# An antibody Fv against a DUF952 domain-containing protein

An arginine projects from a strand of the target, a DUF952 domain-containing protein from Actinomycetes, and forms a positively charged patch with a second arginine nearby. Binding outcomes here are predicted from modeled target–binder complexes, and neither structures nor outcomes are measured.

Target: MQIFHLARAADWQAAQASGAYTTSTRTASLAEEGFIHASTAEQLDGTARRFYSDETAPLVVLVLDDAVIEAAGTTVRHEAASDSQSYPHIFGAIDPAWVLDARPARFDGTGALRY

Starting Fv: VH: EVKLHQSGAELVNPGASVKISCKAPGYTDNEHPSEWVKQRPGHGLEWIGEILPFVSAANYNEKFKDKATFTADTSSNTAYMQLSSLTSDDSAVYYCAKDDFDYWGQGTTVTVSS VL: DIELTQSPSSMYASLGERVTITCKASQDLYGILNWFQQKPGKSPKTLIYHASKLADGVPSRFSGSGSGQDYSLIISSLEFEDMGIYYCLQDNAVPLTFGGGTKLELK

Co-folded model of the target and the binder:
């Protein structure tokens, strides 16, 4: 199943150089959270509006597949959040090779994420 | 005023590929997307897509997803577009632009011989 | 895809005349519409950002207005160098789309 991670482009650049992506949100690392936050296609816009709407740095959407991640030995779990939805959580660093596509993203006039 | 410099005109056979370059002399900010636009004679402008050079992240117009491929070389401030499997419908002037279309290249004419 | 319909498709106008070109969108653009000028044999040049912001170096006789689905480019007093084709562009939704163009010619 495809899952999505909204990233600052600079964090994605750093991960391509280091070989590991370790940012969970723009304010928290994998080490701090214990997992990397992700979204389904249906959840991505809500996540973007809630947590990134004031972001001025360039953003990218990282397209992932939970089957590819789990085949590499990293657990992906859909866990309930305070809004009663279950969100995919990636329990380890993202290997840049797992990223199927990286797409420039920005907010449109309604505040929705376009990518 | 900064202008983008594109590679020269191409005359090519059907089925071939071409690679158009777009260099931003005096411009070092790779955090703005490079945009690609097609203009056919007697037609308007069509957006092909964009690339964010410093991470090579790209969005394609679905219409061109199997036609165009974007790459970038940040060390030379150059974006590239490769057009594949050329047909007469691909004969056009191709433009690059940056910074929300604030800066445009001079255009590259591609002519696919029939 | 968002369709942009420009009106008129072509027009003749006299020097000193006030010219209005319109761009109608198939849905709300929230002001995220740009205007370009393309002179014969040249690349496009940005005139107006986000409905109404004049681009650097563009003469003050150019202005833009509009909101929602309806936008206008205005030339307050036409000059000889203003001949060319004018395009609108929406950057609100992917794919980005251009209007069909308005060819402006002198009488």
């Amino acid at each position: 199943m495809q899952i999505f991670h909204l990233a600052r482009a600079a964090d994605w650049q750093a991960a391509q150089a280091s070989g590991a992506y370790t940012t969970s949100t723009r304010t928290a690392s994998l080490a701090e959270e214990g997992f990397i936050h992700a979204s389904t296609a249906e959840q991505l816009d809500g996540t973007a509006r809630r947590f990134y709407s004031d972001e001025t740095a360039p953003l990218v959407v990282l397209v992932l597949d939970d089957a590819v991640i789990e085949a590499a030995g990293t657990t992906v779990r859909h866990e309930a959040a305070s809004d009663s939805q279950s969100y995919p959580h990636i329990f380890g660093a993202i290997d840049p090779a797992w990223v199927l596509d990286a797409r420039p993203a920005r907010f449109d006039g309604t505040g929705a994420l376009r990518y | 005023e900064v202008k983008l410099h594109q590679s020269g005109a191409e005359l090519v056979n059907p089925g071939a590929s071409v690679k158009i370059s777009c260099k931003a002399p005096g411009y070092t900010d790779n955090e703005h997307p490079s945009e690609w636009v097609k203009q056919r004679p007697g037609h308007g402008l069509e957006w092909i897509g964009e690339i964010l050079p410093f991470v090579s992240a790209a969005n394609y117009n679905e219409k061109f997803k199997d036609k165009a491929t974007f790459t970038a070389d940040t060390s030379s401030n150059t974006a590239y577009m490769q057009l594949s499997s050329l047909t007469s419908d691909d004969s056009a002037v191709y433009y690059c632009a940056k910074d929300d279309f604030d800066y445009w290249g001079q255009g590259t004419t591609v002519t696919v011989s029939s | 895809d968002i369709e942009l319909t420009q009106s008129p498709s072509s027009m003749y106008a006299s020097l000193g005349e006030r010219v209005t070109i319109t761009c109608k969108a198939s849905q709300d653009l929230y002001g995220i519409l740009n205007w370009f000028q393309q002179k014969p044999g040249k690349s496009p040049k940005t005139l107006i950002y986000h409905a109404s912001k004049l681009a650097d170096g563009v003469p003050s006789r150019f202005s833009g207005s509009g909101s929602g689905q309806d936008y206008s480019l205005i030339i307050s007093s036409l000059e000889f160098e203003d001949m060319g084709i004018y395009y609108c562009l929406q950057d609100n939704a992917v794919p980005l789309t251009f209007g069909g163009g308005t060819k402006l010619e002198l009488k």

H: and L: mark the binder's heavy and light chains, and unprefixed residues belong to the target. Numbering is sequential along each chain.

The central arginine is R106. Initially it forms salt bridges with H:E50, H:D100 and L:D91, while its partner R114 pairs with H:E50 and L:D91. Each step is compared with the baseline, the best design so far.

## The light chain beside G109

Step 1 introduces L:I32Y, and predicted affinity falls sharply. The CDR-L1 isoleucine only grazes D108 and G109, and the tyrosine variant has no reliable pose. A large ring may not fit here.

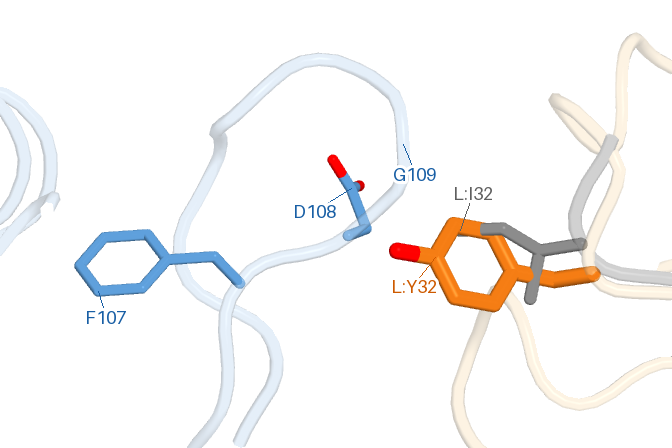
L:I32Y beside D108 and G109, with the old side chain gray, the new one orange and target residues blue. These views use one predicted model apiece and draw its polar contacts as dashes; some don't hold up in repeat predictions, and the text doesn't count them.

Step 2, L:Y30H/N92L/V94P, is predicted to bind far more weakly. In the baseline, L:Y30 rests on G109 and T110, L:N92 hydrogen-bonds to the G109 backbone, and L:V94 lies against R114. Leucine cannot make that side-chain bond, but the uncertain model singles out no cause.

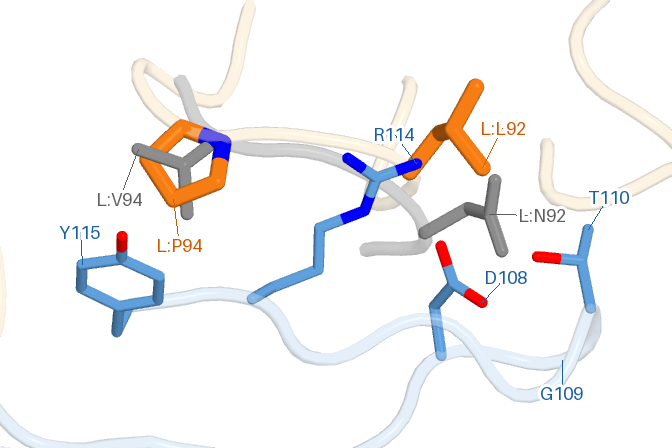
L:N92L and L:V94P near G109, T110 and R114.

In step 3, H:E31V/L:Y30L is predicted to diminish binding. H:E31 only brushes P58, so losing the tyrosine's broad face against the G109–T110 loop is the likelier cost, although the variant cannot be placed confidently.

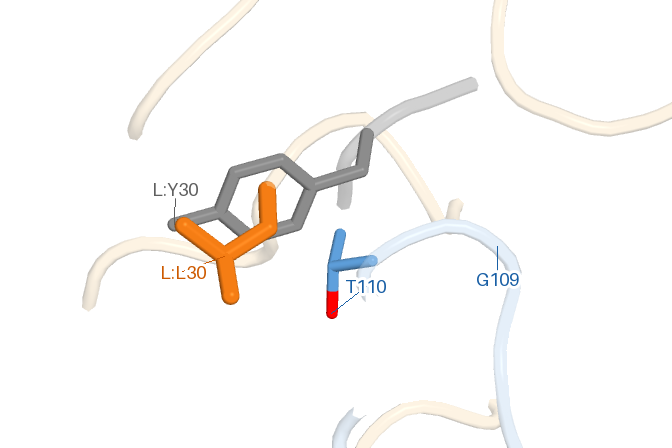
L:Y30L beside G109 and T110.

## The heavy chain along the A102–R106 strand

Step 4 makes the single replacement H:N59V, and predicted affinity decreases steeply. This CDR-H2 asparagine hydrogen-bonds to R103 and the P104 backbone. Valine has no polar group for either, which may explain why no dependable pose emerges.

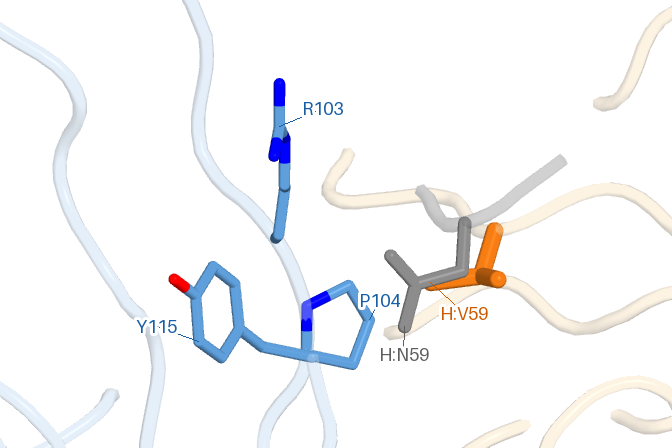
H:N59V near R103 and P104.

Step 5, H:N59T/L:Y30D/D91T, is predicted to destabilize the complex severely. Threonine is shorter than asparagine, L:30 gives up its ring, and L:91 loses the charge that pairs with both arginines. With the pose unresolved, any of these could be responsible.

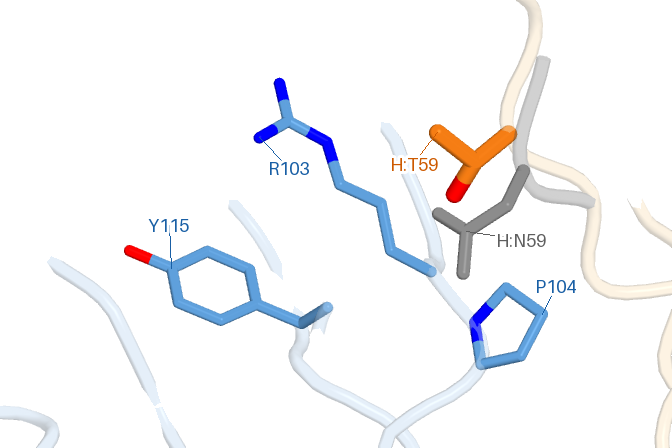
H:N59T near R103 and P104.

With H:P33L/E35L/A57V in step 6, predicted affinity falls. H:L33 packs on P104, H:L35 has no lasting contact, and both give up glancing contact with R106. H:V57 gains V60 but leaves R103. The H:E50–R114 salt bridge and the H:A58–A102 backbone hydrogen bond disappear, suggesting that the added bulk shifts CDR-H2.

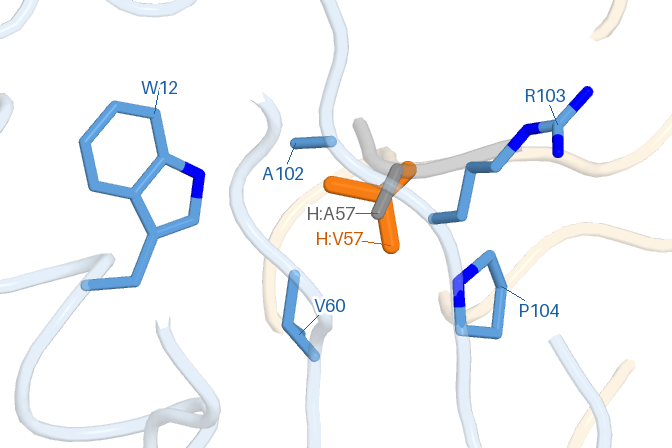
H:A57V among V60, A102, R103 and P104.

Step 7, H:E50L/L:L96I, is predicted to bind more weakly. H:50 trades its salt bridges to R106 and R114 for packing on P104, H:A57 loses R103, and L:96 remains peripheral. Nonpolar contact seems a poor substitute for an acid facing arginines.

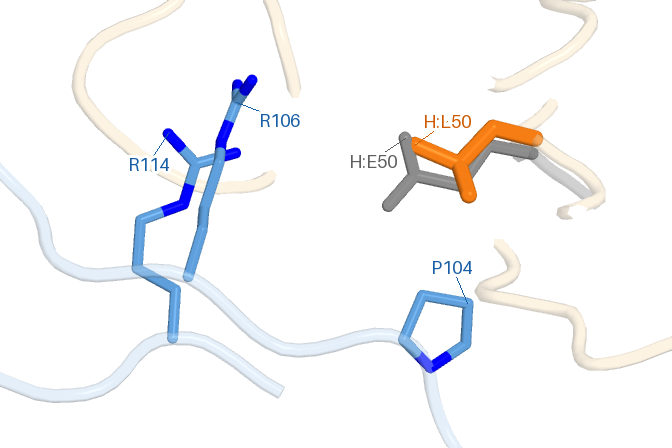
H:E50L near P104, R106 and R114.

For step 8, H:E50Y/D100T, predicted affinity decreases greatly. Both original acids pair with R106, and both replacements are neutral. No trustworthy pose results, plausibly because the positive patch is left short of countercharge.

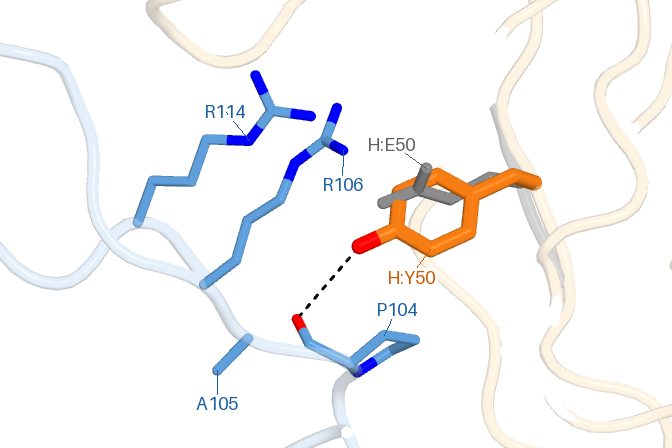
H:E50Y near P104, R106 and R114.

## R114 and the helix around Q13

Step 9, H:N30T/L:V94F/L96P, is predicted to boost binding greatly. H:30 has no stable contact before or after, phenylalanine takes over the packing on R114, and L:96 still only grazes that arginine. The L:N92 backbone gains a hydrogen bond to R114, while H:E50 loses its salt bridge there. A reshaped CDR-L3 may seat R114 better, though no replacement is isolated. All three enter the baseline.

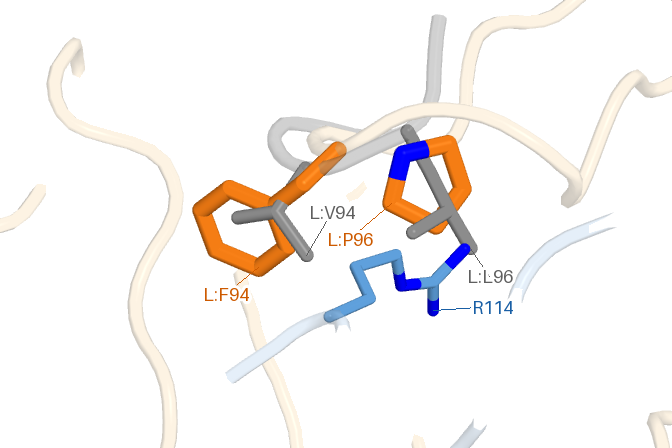
L:V94F and L:L96P beside R114.

In step 10, H:F54Y/V55Q is predicted to bind much more weakly. Both original residues pack on A9 and Q13 of the helix, and the valine also meets W12. The variant's placement is uncertain, but added polar groups may suit this partly nonpolar surface poorly.

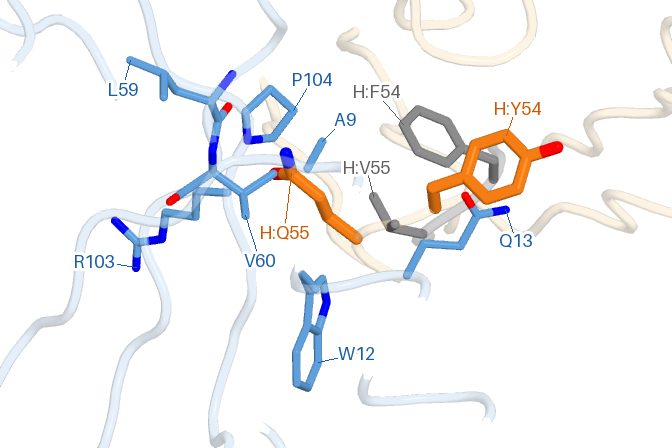
H:F54Y/V55Q near A9, W12 and Q13, with the variant laid onto the earlier design's pose.

Step 11 brings H:F54I/D100E, and predicted affinity rises. Isoleucine keeps the packing on Q13 but lets go of A9. H:D100 in CDR-H3 has no steady contact in this baseline, nor does the longer glutamate. The contacts do not explain the gain. Both replacements carry forward.

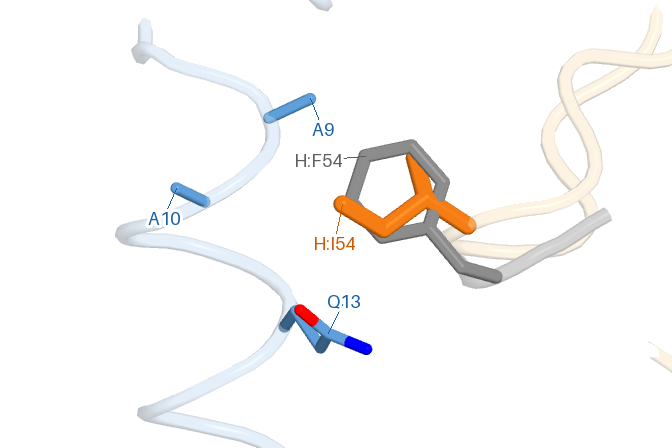
H:F54I beside A9, A10 and Q13.

## CDR-L3 and the surrounding loops

Step 12, H:E31Y/L52I/L:D91Q, is predicted to diminish binding sharply. H:Y31 keeps P58 and adds A9, A10 and Q13, while H:52 stays on P104, joined by H:E50. L:Q91 retains the backbone hydrogen bond to R114 but loses the salt bridges to both arginines. The missing charge probably outweighs the extra packing.

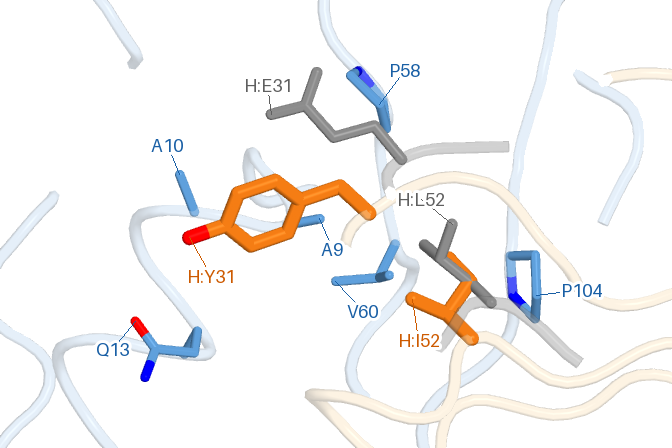
H:E31Y/L52I near A9, Q13, P58 and P104.

With H:N59E/L:D91E in step 13, predicted affinity falls a long way, and the model finds no convincing pose. Glutamate cannot donate a hydrogen bond to the P104 backbone as asparagine can. At L:91 it preserves the charge but may overreach the arginines.

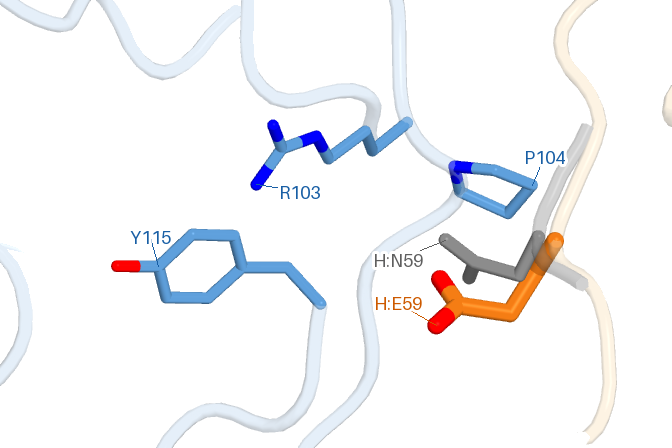
H:N59E near R103 and P104.

Step 14, L:N92E/P96H, is predicted to destabilize the complex greatly. L:E92 keeps the hydrogen bonds to G109 and R114 but presses its negative charge against D108. L:H96 only skims the arginines. L:F94 gains packing on R106, while L:D91 loses its salt bridge there. Repulsion and that lost pairing are plausible causes.

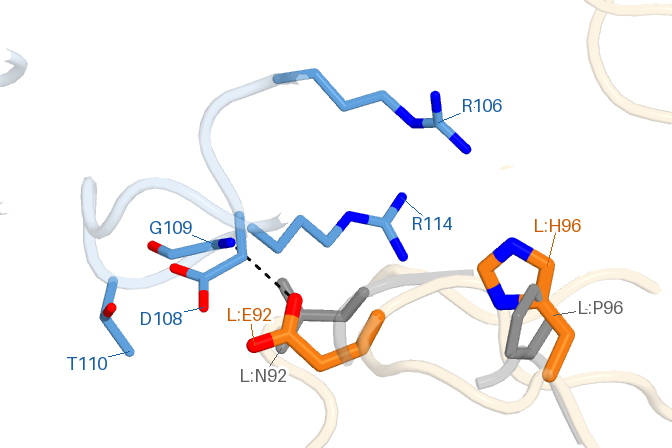
L:N92E/P96H near R106, D108, G109 and R114.

In step 15, H:A58L/L:Y30K/N92S is predicted to bind far more weakly. H:58 regains its backbone bond with A102, H:E50 and H:N59 pack on P104, and H:E100 pairs with R106. However, L:K30 holds only T110, and L:S92 loses the hydrogen bonds to G109 and R114. The heavy-chain gains apparently cannot offset the looser light-chain grip.

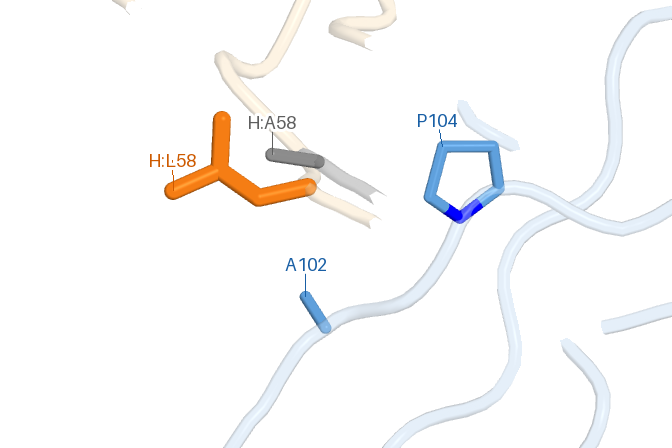
H:A58L beside A102 and P104.

Step 16 is L:F94L alone, and predicted affinity increases. Leucine keeps the packing on R114 and also reaches Y115, so its branched shape may fit this corner better than a flat ring. H:E100 gains a salt bridge with R106, while H:N59 loses its hydrogen bond to R103. This design becomes the baseline.

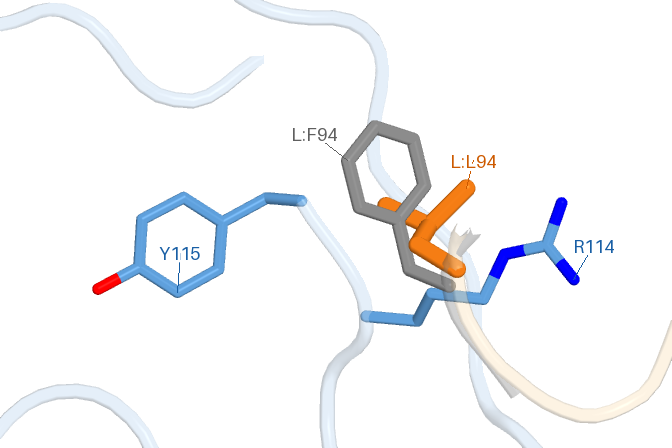
L:F94L against R114 and Y115.

Step 17, H:V55I/L:Y30N/D91K, is predicted to diminish binding severely. It enlarges the residue on W12 and Q13, removes the ring from G109 and T110, and puts a positive charge where aspartate pairs with R106 and R114. The pose is unreliable, but charge reversal is the likeliest cause.

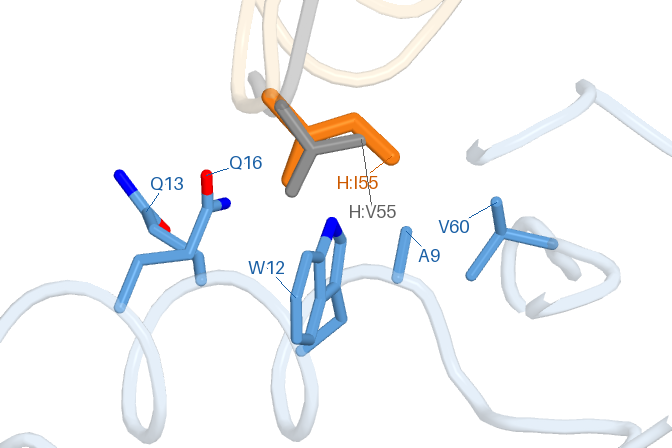
H:V55I near W12 and Q13.

## What the target wants

The best design comes from step 16 and carries H:N30T/F54I/D100E and L:V94L/L96P. It has a confidently modeled interface and is predicted to bind far more tightly than the starting Fv.

Final Fv: VH: EVKLHQSGAELVNPGASVKISCKAPGYTDTEHPSEWVKQRPGHGLEWIGEILPIVSAANYNEKFKDKATFTADTSSNTAYMQLSSLTSDDSAVYYCAKDEFDYWGQGTTVTVSS VL: DIELTQSPSSMYASLGERVTITCKASQDLYGILNWFQQKPGKSPKTLIYHASKLADGVPSRFSGSGSGQDYSLIISSLEFEDMGIYYCLQDNALPPTFGGGTKLELK

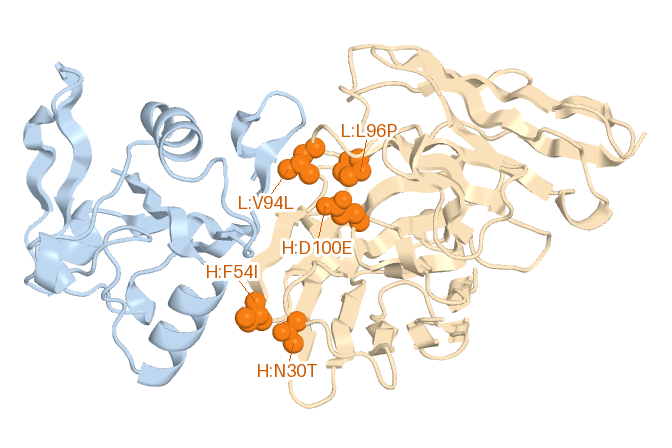
The final complex, with the target pale blue, the binder pale orange and side chains that differ from the start as orange spheres.

The predictions favor acids facing R106 and R114: aspartate at L:91, supported by glutamate at H:100. They also favor keeping H:E50, although its salt bridges do not persist. Asparagines suit H:59 and L:92, where they hydrogen-bond to the backbone at P104 and G109.

Around this polar center, the models prefer tyrosine at L:30 on G109 and T110, leucine at L:94 on R114 and Y115, and aliphatic residues at H:54 and H:55 on the helix. Alanines at H:57 and H:58 lie close along the A102–P104 strand.

Most of these preferences are inferred from combined replacements. The single ones argue against tyrosine at L:32 and valine at H:59, and for leucine over phenylalanine at L:94. More broadly, the predictions discourage placing an acid beside D108, removing or reversing the charge at L:91, and trading the central polar contacts for extra packing.